Biochemist: A tryptophan sits in a loop just before a strand, with helices nearby. That is our site on a cytidylate kinase-like family protein from a Verrucomicrobiota bacterium, and the binder is a nanobody, numbered sequentially.

Target: MFTEPVDFLKNYLRAVSHSGTRPGNPPMPAVAISRESGAGALTIATLVAKELDVKCSGDPSRSWTVLDQNLVTKILEDHSLSKRIGEFMPEDRRFPLSESFEFLLGLHPRSGMLREFAKHTIRKLAMTGNVILVGRGAAIITAQLPYVLRVRLVAPFDFRVRNFARSHGITEENAVRIVRANDAARRRYVRAYLNVDVTEPSHYDLVINTGSNGFERVARIICAAVEDLVWRERGQNLAAASD

Starting nanobody: QVQLVESGGGLVQAGDSLRLSCAASGRTFLLITMAWFRQAPGKEREFVAAINLSGGSTYYADSVRGRFTISKDNAKNTVNLRMNSLKSEDTAIYYCAAGPANIKLLAGNPGLADYWGQGTQVTVSS

Backbone model:
């Protein structure tokens, strides 16, 4: 149970209103990660957040958050999504409040207002800055936002199966089935929800093979890209002033 | 999974100091923030202090600023809360919390904590 869910969105909106153009305030970037199952996205996102936290010189207002699909679901459920389920989902189709957000978005696409609410919320979360959004179509949803680095993480199937099995303490045989099912479900979700092919490279600023690069190197590449995004904005502002 | 175990609670006199510890075990790699919350009888759970495990930045509730200090020991995967100049109003069950949300987000939104300890009682007598 959240104690102040309304305050989270209010603070988010306030941050958007005050960010970007003030002298001396660096932009507050975000990262949106799309991934194949077993490519190590949560580990990599965590490594990126930790590296960027070290570099922020201990400023609590610039600390990073990793928002995976579960945490986004908690925010949407707490942020009064339950108050609107009855309005958009008749009694014979009601969702339990404890069901995952994935059920509300992916398995019941005819609930168009819930989908637009979720898109809006994901955009607002990205505009808060210093967040890493993993999954839920965030890389597609945030395409038009400034300062969002959009990354897709891929890896060879054999690697993803081994990594998934190790991470979840299951056999590789069981992991094969789950990895395939997850990837298929994610393609269907993004196609149904956003009407695009999640695997199309042109949606992303970077597509990185995590099997051949190792998770630590991939995190360093992403951190460098985040820093470059912030640096290019400052350079563009200086160049504009000299023109 | 992550387990959080608090220790160091007890009965003390007003003005005394006390040190709480929270030990994290399991898959602690995913934790970004650890925090202390407290709940007095008949009151809602309230934020006390938080620390960023990588960058070391800290954040405090106004009611404890200057009296309490949160610190981390990464080698032991522990976070400590040193409580000085204790008052009767500090009497509560103190809970350790952790998760992937940043310091301020977790402070304002305890529901974003993935993990909670069982709590340790701190009682301050006059």
């Amino acid at each position: 149970m959240f104690t102040e869910p309304v305050d989270f969105l209010k603070n988010y909106l306030r941050a958007v209103s005050h960010s970007g153009t003030r002298p001396g305030n660096p932009p507050m970037p975000a990262v949106a990660i799309s991934r194949e199952s077993g490519a190590g996205a949560l580990t990599i996102a965590t490594l990126v957040a930790k590296e960027l936290d070290v570099k922020c010189s201990g400023d609590p207002s610039r600390s990073w958050t990793v928002l995976d699909q579960n945490l986004v679901t908690k925010i949407l459920e707490d942020h009064s999504l339950s108050k609107r389920i009855g309005e958009f989902m008749p009694e014979d189709r009601r969702f339990p409040l404890s069901e995952s957000f994935e059920f509300l978005l992916g398995l019941h696409p005819r609930s168009g207002m819930l989908r637009e609410f979720a898109k809006h919320t994901i955009r607002k979360l990205a505009m808060t800055g210093n967040v890493i959004l993993v999954g839920r179509g965030a890389a597609i949803i945030t395409a038009q936002l400034p300062y969002v680095l959009r990354v897709r993480l891929v890896a060879p199937f054999d690697f993803r199966v081994r990594n998934f099995a190790r991470s979840h303490g299951i056999t590789e045989e069981n992991a094969v089935r789950i990895v395939r099912a997850n990837d298929a479900a994610r393609r269907r979700y993004v196609r149904a929800y956003l009407n695009v092919d999640v695997t199309e490279p042109s949606h992303y600023d970077l597509v990185i093979n995590t099997g051949s690069n190792g998770f630590e190197r991939v995190a360093r590449i992403i951190c460098a890209a985040v820093e470059d995004l912030v640096w290019r904005e400052r350079g563009q502002n200086l160049a504009a002033a000299s023109d | 999974q992550v387990q959080l175990v608090e220790s160091g609670g007890g009965l003390v006199q007003a003005g005394d100091s006390l040190r709480l510890s929270c030990a994290a075990s399991g898959r602690t790699f995913l934790l970004i923030t650890m925090a202390w919350f407290r709940q007095a009888p008949g009151k809602e759970r309230e934020f006390v202090a938080a620390i960023n495990l990588s960058g070391g930045s800290t954040y405090y509730a106004d009611s404890v600023r200057g009296r309490f200090t949160i610190s981390k020991d990464n080698a032991k995967n522990t976070v400590n809360l040193r409580m000085n100049s204790l008052k009767s109003e500090d009497t509560a069950i103190y809970y350790c919390a952790a998760g992937p949300a940043n310091i301020k987000l977790l402070a304002g939104n305890p529901g974003l904590a993935d993990y909670w300890g069982q709590g340790t009682q701190v009682t301050v007598s006059s």

Structural biologist: Every structure and binding effect here is computed by a prediction model, not measured. Each variant is made from the baseline, the best design so far, and compared with it.

Biochemist: What about G55R and T58V in CDR2, with P100M in CDR3?

Structural biologist: G55 grazes target D53, T58 grazes target P60, and P100 hydrogen-bonds backbone to backbone with target V66. Predicted affinity is lower. R55 bonds to the backbone of target D53 and C56, V58 loses contact, and M100 lies against target L42, V66 and D68. The pose shifts, bringing binder D114 near the like-charged target D68, which may outweigh the gains.

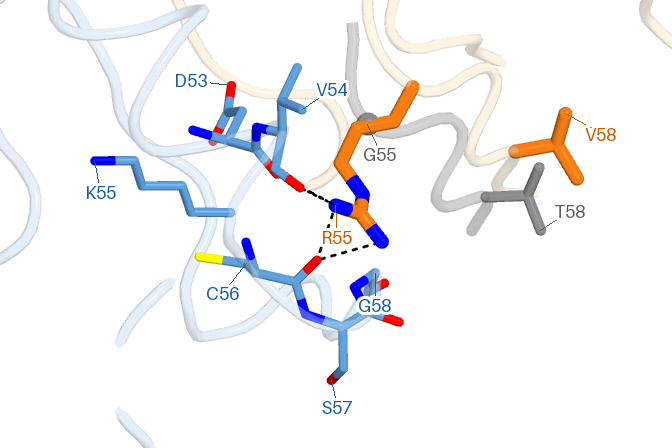
G55R and T58V near target D53 to G58, with old side chains gray, new ones orange and target residues blue. Throughout, dashed lines are the polar contacts of just the one model drawn; the text goes by what most predictions agree on, which may be fewer bonds.

Biochemist: And A101V with N102T in CDR3?

Structural biologist: A101 brushes target T65, while N102 hydrogen-bonds to target T65 and the S63 backbone and rests against W64. The pair is predicted to diminish binding sharply. No reliable pose emerges; perhaps threonine is too short to reproduce asparagine's bonds.

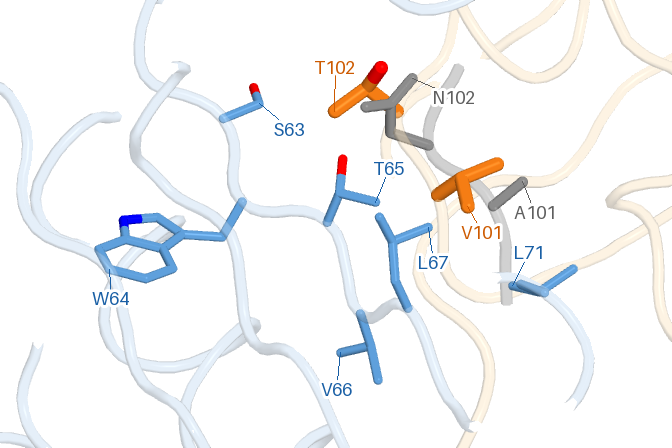
N102T and A101V beside target S63, W64 and T65.

Biochemist: How do S54A and D114N fare?

Structural biologist: S54 in CDR2 leans on target K50, and D114 in CDR3 forms a salt bridge with target K74. Predicted affinity is higher, making this the baseline. A54 keeps its contact, while N114 only skims target L71. The bridge seems dispensable, though the contacts don't explain the gain.

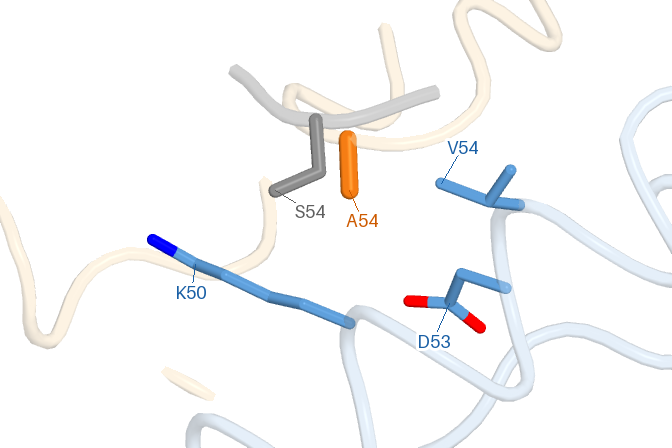
S54A beside target K50, D53 and V54.

Biochemist: What of T58S with G111P?

Structural biologist: T58 grazes target P60, and the backbone of G111 in CDR3 bonds to target K74. These edits are predicted to diminish binding. Neither new residue holds a steady contact, and binder I103 leaves target P60. Proline may restrict a backbone that needs glycine's freedom.

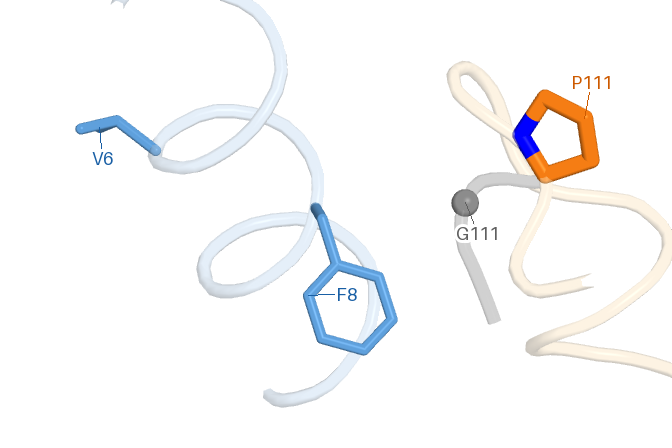
G111P near target V6 and F8.

Biochemist: Suppose we combine F29D, I103W and L112R.

Structural biologist: F29 in CDR1 lies on target T43, T46 and L47, its backbone bonded to K50. In CDR3, I103 touches target P60, and L112 meets target Y12, L71 and I75. Predicted affinity is far lower, with no dependable pose. Arginine may suit that hydrophobic patch poorly, but no edit is isolated.

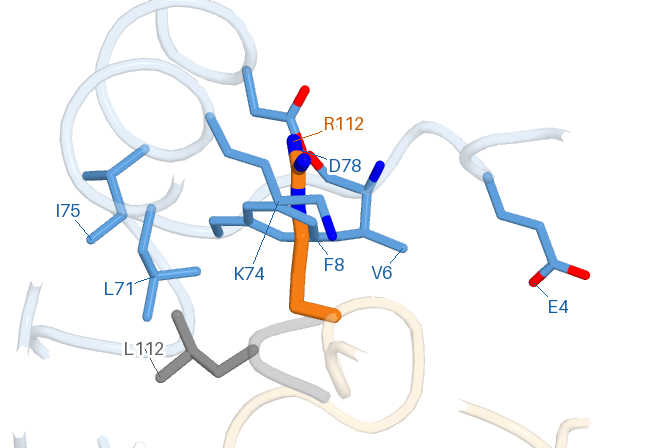
L112R laid onto the earlier pose, near target F8, L71, K74 and I75.

Biochemist: What do I32L and N109Q do?

Structural biologist: I32 in CDR1 lightly touches target T46, A49, D53 and W64, and N109 in CDR3 rests on target Y12. Conservative as they look, the edits are predicted to diminish binding greatly. The model cannot place the binder confidently, and the contacts don't reveal why.

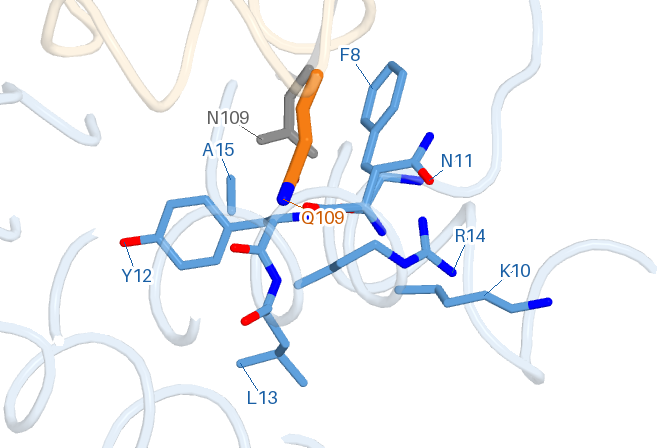
N109Q laid onto the earlier pose, near target F8, N11 and Y12.

Biochemist: And N52Q with I103L?

Structural biologist: N52 in CDR2 hydrogen-bonds to target D53, and I103 sits against target P60. Predicted affinity is much lower, and the pose is uncertain. Both edits preserve chemistry, so length or branching may matter at either position.

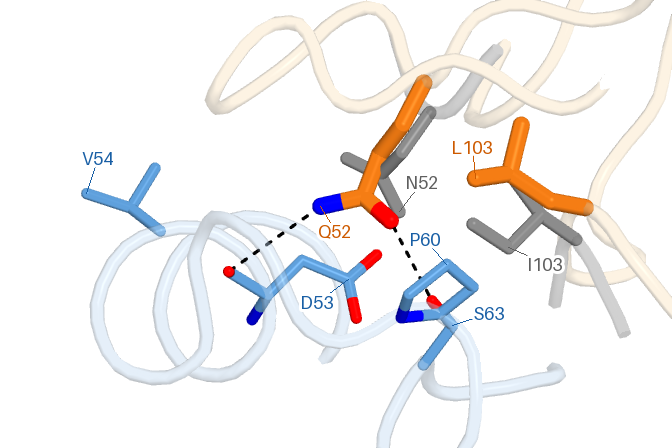
N52Q and I103L near target D53 and P60.

Biochemist: What happens with F29L and N102R?

Structural biologist: F29 covers target T43, T46 and L47, and N102 bonds to target S63 and T65. This variant is predicted to diminish binding markedly. L29 retains only the backbone bond to target K50. R102 keeps the bonds and reaches target V16, G129 and N130, but binder K104 leaves target P60. The long arginine may disturb CDR3's fit.

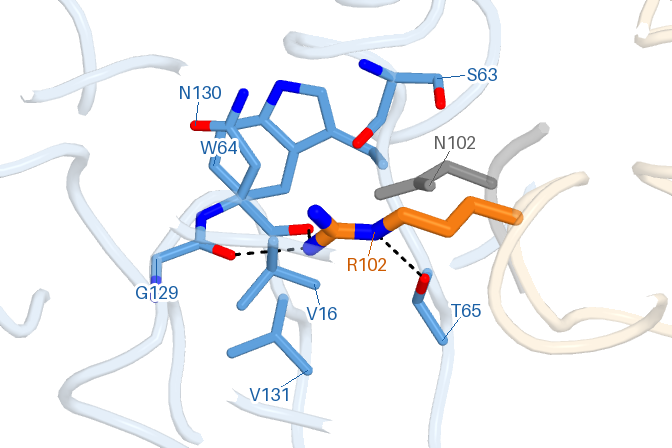
N102R among target V16, S63, T65, G129 and N130.

Biochemist: How about N102D with L105M?

Structural biologist: N102 has those same bonds, and L105 in CDR3 nestles against target Y12 and T65. Predicted affinity is far lower, without a trustworthy pose. Aspartate matches asparagine's size but cannot donate a side-chain hydrogen bond to the target backbone, a plausible cause.

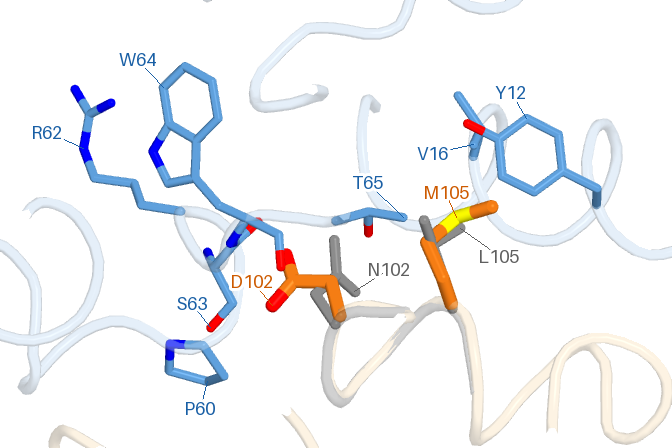
N102D and L105M laid onto the earlier pose, near target Y12, S63 and T65.

Biochemist: And L30W with N52G?

Structural biologist: L30 in CDR1 contacts target L42, and N52 bonds to target D53. Together they are predicted to diminish binding steeply. No pose is convincing. Tryptophan may be too bulky, and glycine has no side chain to offer the aspartate.

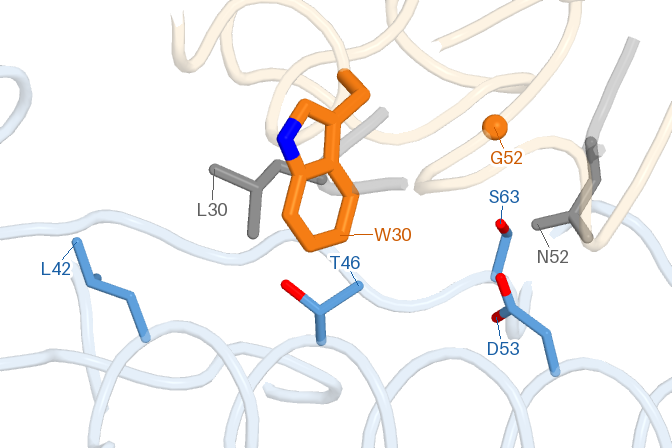
L30W and N52G near target L42, T46 and D53.

Biochemist: What about I32R, S57I and I103W?

Structural biologist: I32 skims target T46, A49, D53 and W64, while binder S57 in CDR2 and I103 both touch target P60. Predicted affinity is much lower, and the binder's placement is unresolved. All the replacements are larger, so crowding is possible.

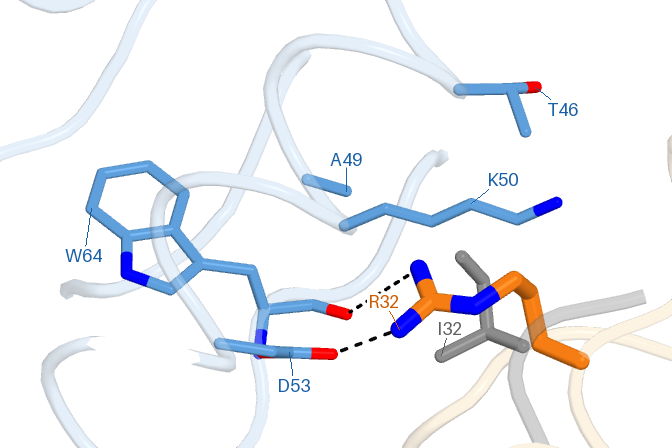
I32R near target T46, A49, D53 and W64.

Biochemist: How do F29Y, G55S and P100G fare?

Structural biologist: F29 lies on target T43, T46 and L47, and G55 grazes target D53. P100 touches target V66 and L71, with its backbone bond to V66. The combination is predicted to boost binding and becomes the baseline. Y29 keeps target T43 and the K50 bond, S55 remains peripheral, and G100 keeps the V66 bond. Binder R27 now meets target S167, and I32 meets target T46. The loops may settle better, though no single edit earns the credit.

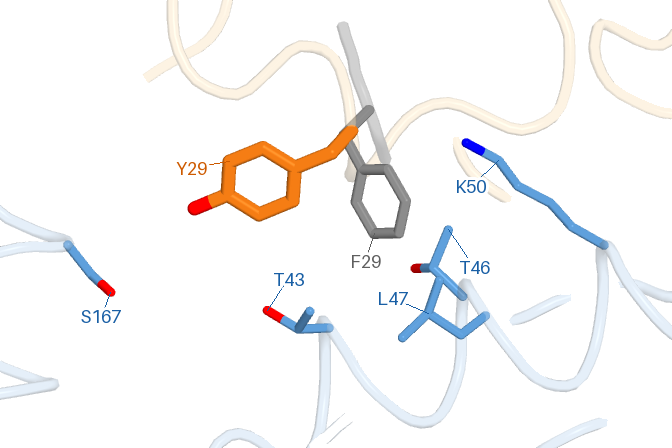
F29Y near target T43, T46, L47 and K50.

Biochemist: And N52R with G100Q?

Structural biologist: N52 bonds to target D53, and G100 to the target V66 backbone. Predicted affinity is far lower. Yet R52 forms a salt bridge with target D53 and bonds to the W64 backbone, while Q100 adds a bond to target T46. Binder K104 loses target P60 and L112 loses target I75, so the new contacts may come at the expense of CDR3's seating.

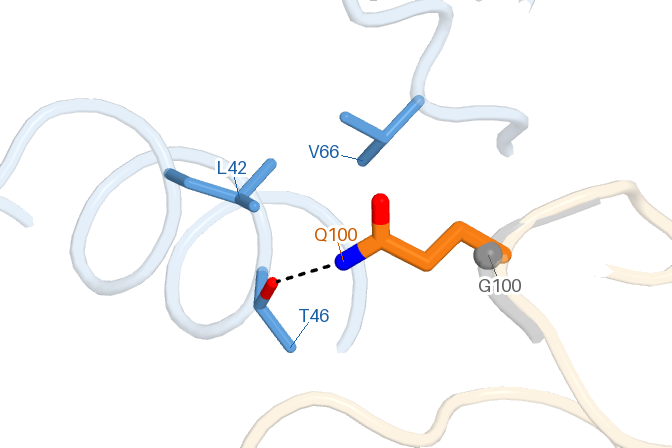
G100Q near target L42, T46 and V66, with the old binder laid onto the new pose.

Biochemist: What of Y29D with G100R?

Structural biologist: Y29 touches target T43 and bonds through its backbone to K50, and G100 offers only its backbone bond to target V66. The pair is predicted to boost binding and is carried forward. Both backbone bonds persist. R100 lies along target L42 and V66 and forms a salt bridge with D68, while binder R27 and L30 engage target T43. Arginine probably suits this spot because its aliphatic stem covers hydrophobic residues and its tip meets an acid. Aspartate at 29 is evidently tolerated, which points the earlier F29D variant's loss toward its other edits.

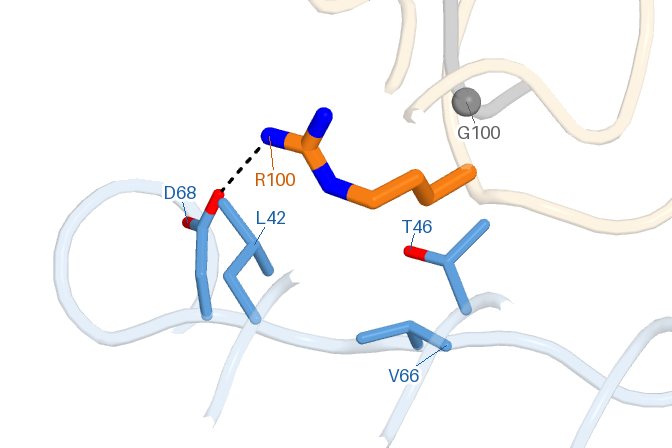
G100R beside target L42, V66 and D68.

Biochemist: And L31R with I103R?

Structural biologist: The backbone of L31 in CDR1 bonds to target K50, and I103 rests on target P60. Predicted affinity is much lower, with no credible pose. Charge near the lysine or loss of isoleucine's fit could be responsible.

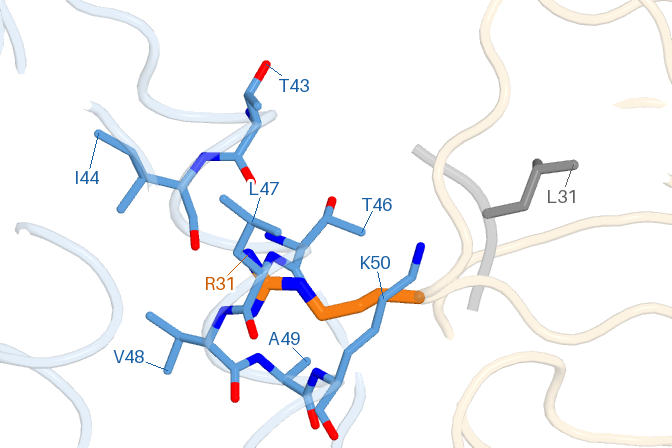
L31R laid onto the earlier pose, near target T46, L47 and K50.

Biochemist: What do L30P and N109G do?

Structural biologist: L30 touches target L42 and T43, and N109 touches target F8. They are predicted to diminish binding substantially. P30 trades target L42 for T46, and G109 loses steady contact. Binder R27 and D29 lose their bonds to target T43 and K50, suggesting proline distorts CDR1.

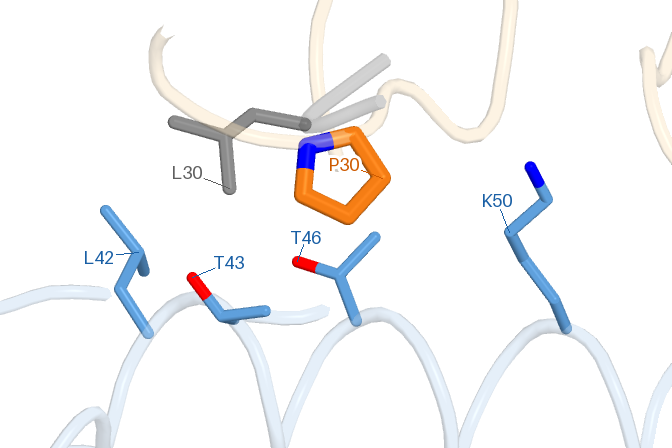
L30P near target L42, T43, T46 and K50.

Biochemist: Which design comes out best?

Structural biologist: The one carrying F29D, S54A, G55S, P100R and D114N. Its predicted affinity is far higher than the start's, and its interface is confidently modelled.

Final nanobody: QVQLVESGGGLVQAGDSLRLSCAASGRTDLLITMAWFRQAPGKEREFVAAINLASGSTYYADSVRGRFTISKDNAKNTVNLRMNSLKSEDTAIYYCAAGRANIKLLAGNPGLANYWGQGTQVTVSS

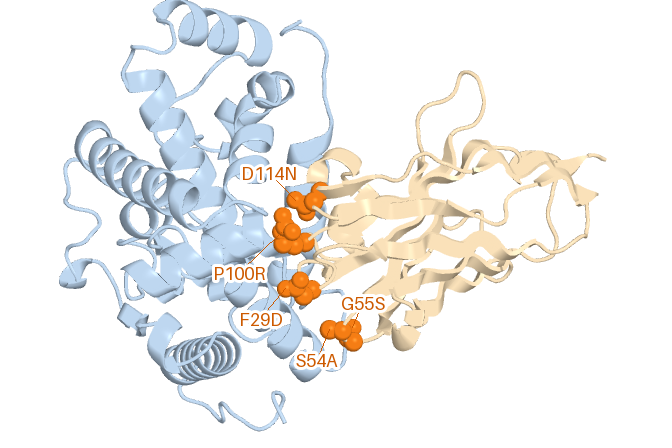
The final complex, with the target pale blue, the binder pale orange and side chains that differ from the start as orange spheres.

Biochemist: So what does this target want?

Structural biologist: The predictions favor a CDR3 held along the target strand: arginine at 100, bonded to the target V66 backbone and paired with D68, and asparagine at 102 for target S63 and T65. They favor asparagine at 52 for target D53, and aliphatic side chains elsewhere: L30 on target L42, I32 on V66, I103 on P60, L105 on Y12, and L112 on F8 and L71. Position 29 needs no ring and supplies a backbone bond to target K50.

They argue against replacing binder I32, N52, N102, I103 or N109, and against proline at 30 or 111, though these edits always came with others. Extra hydrogen bonds or salt bridges are not favored when CDR3 loses its existing contacts.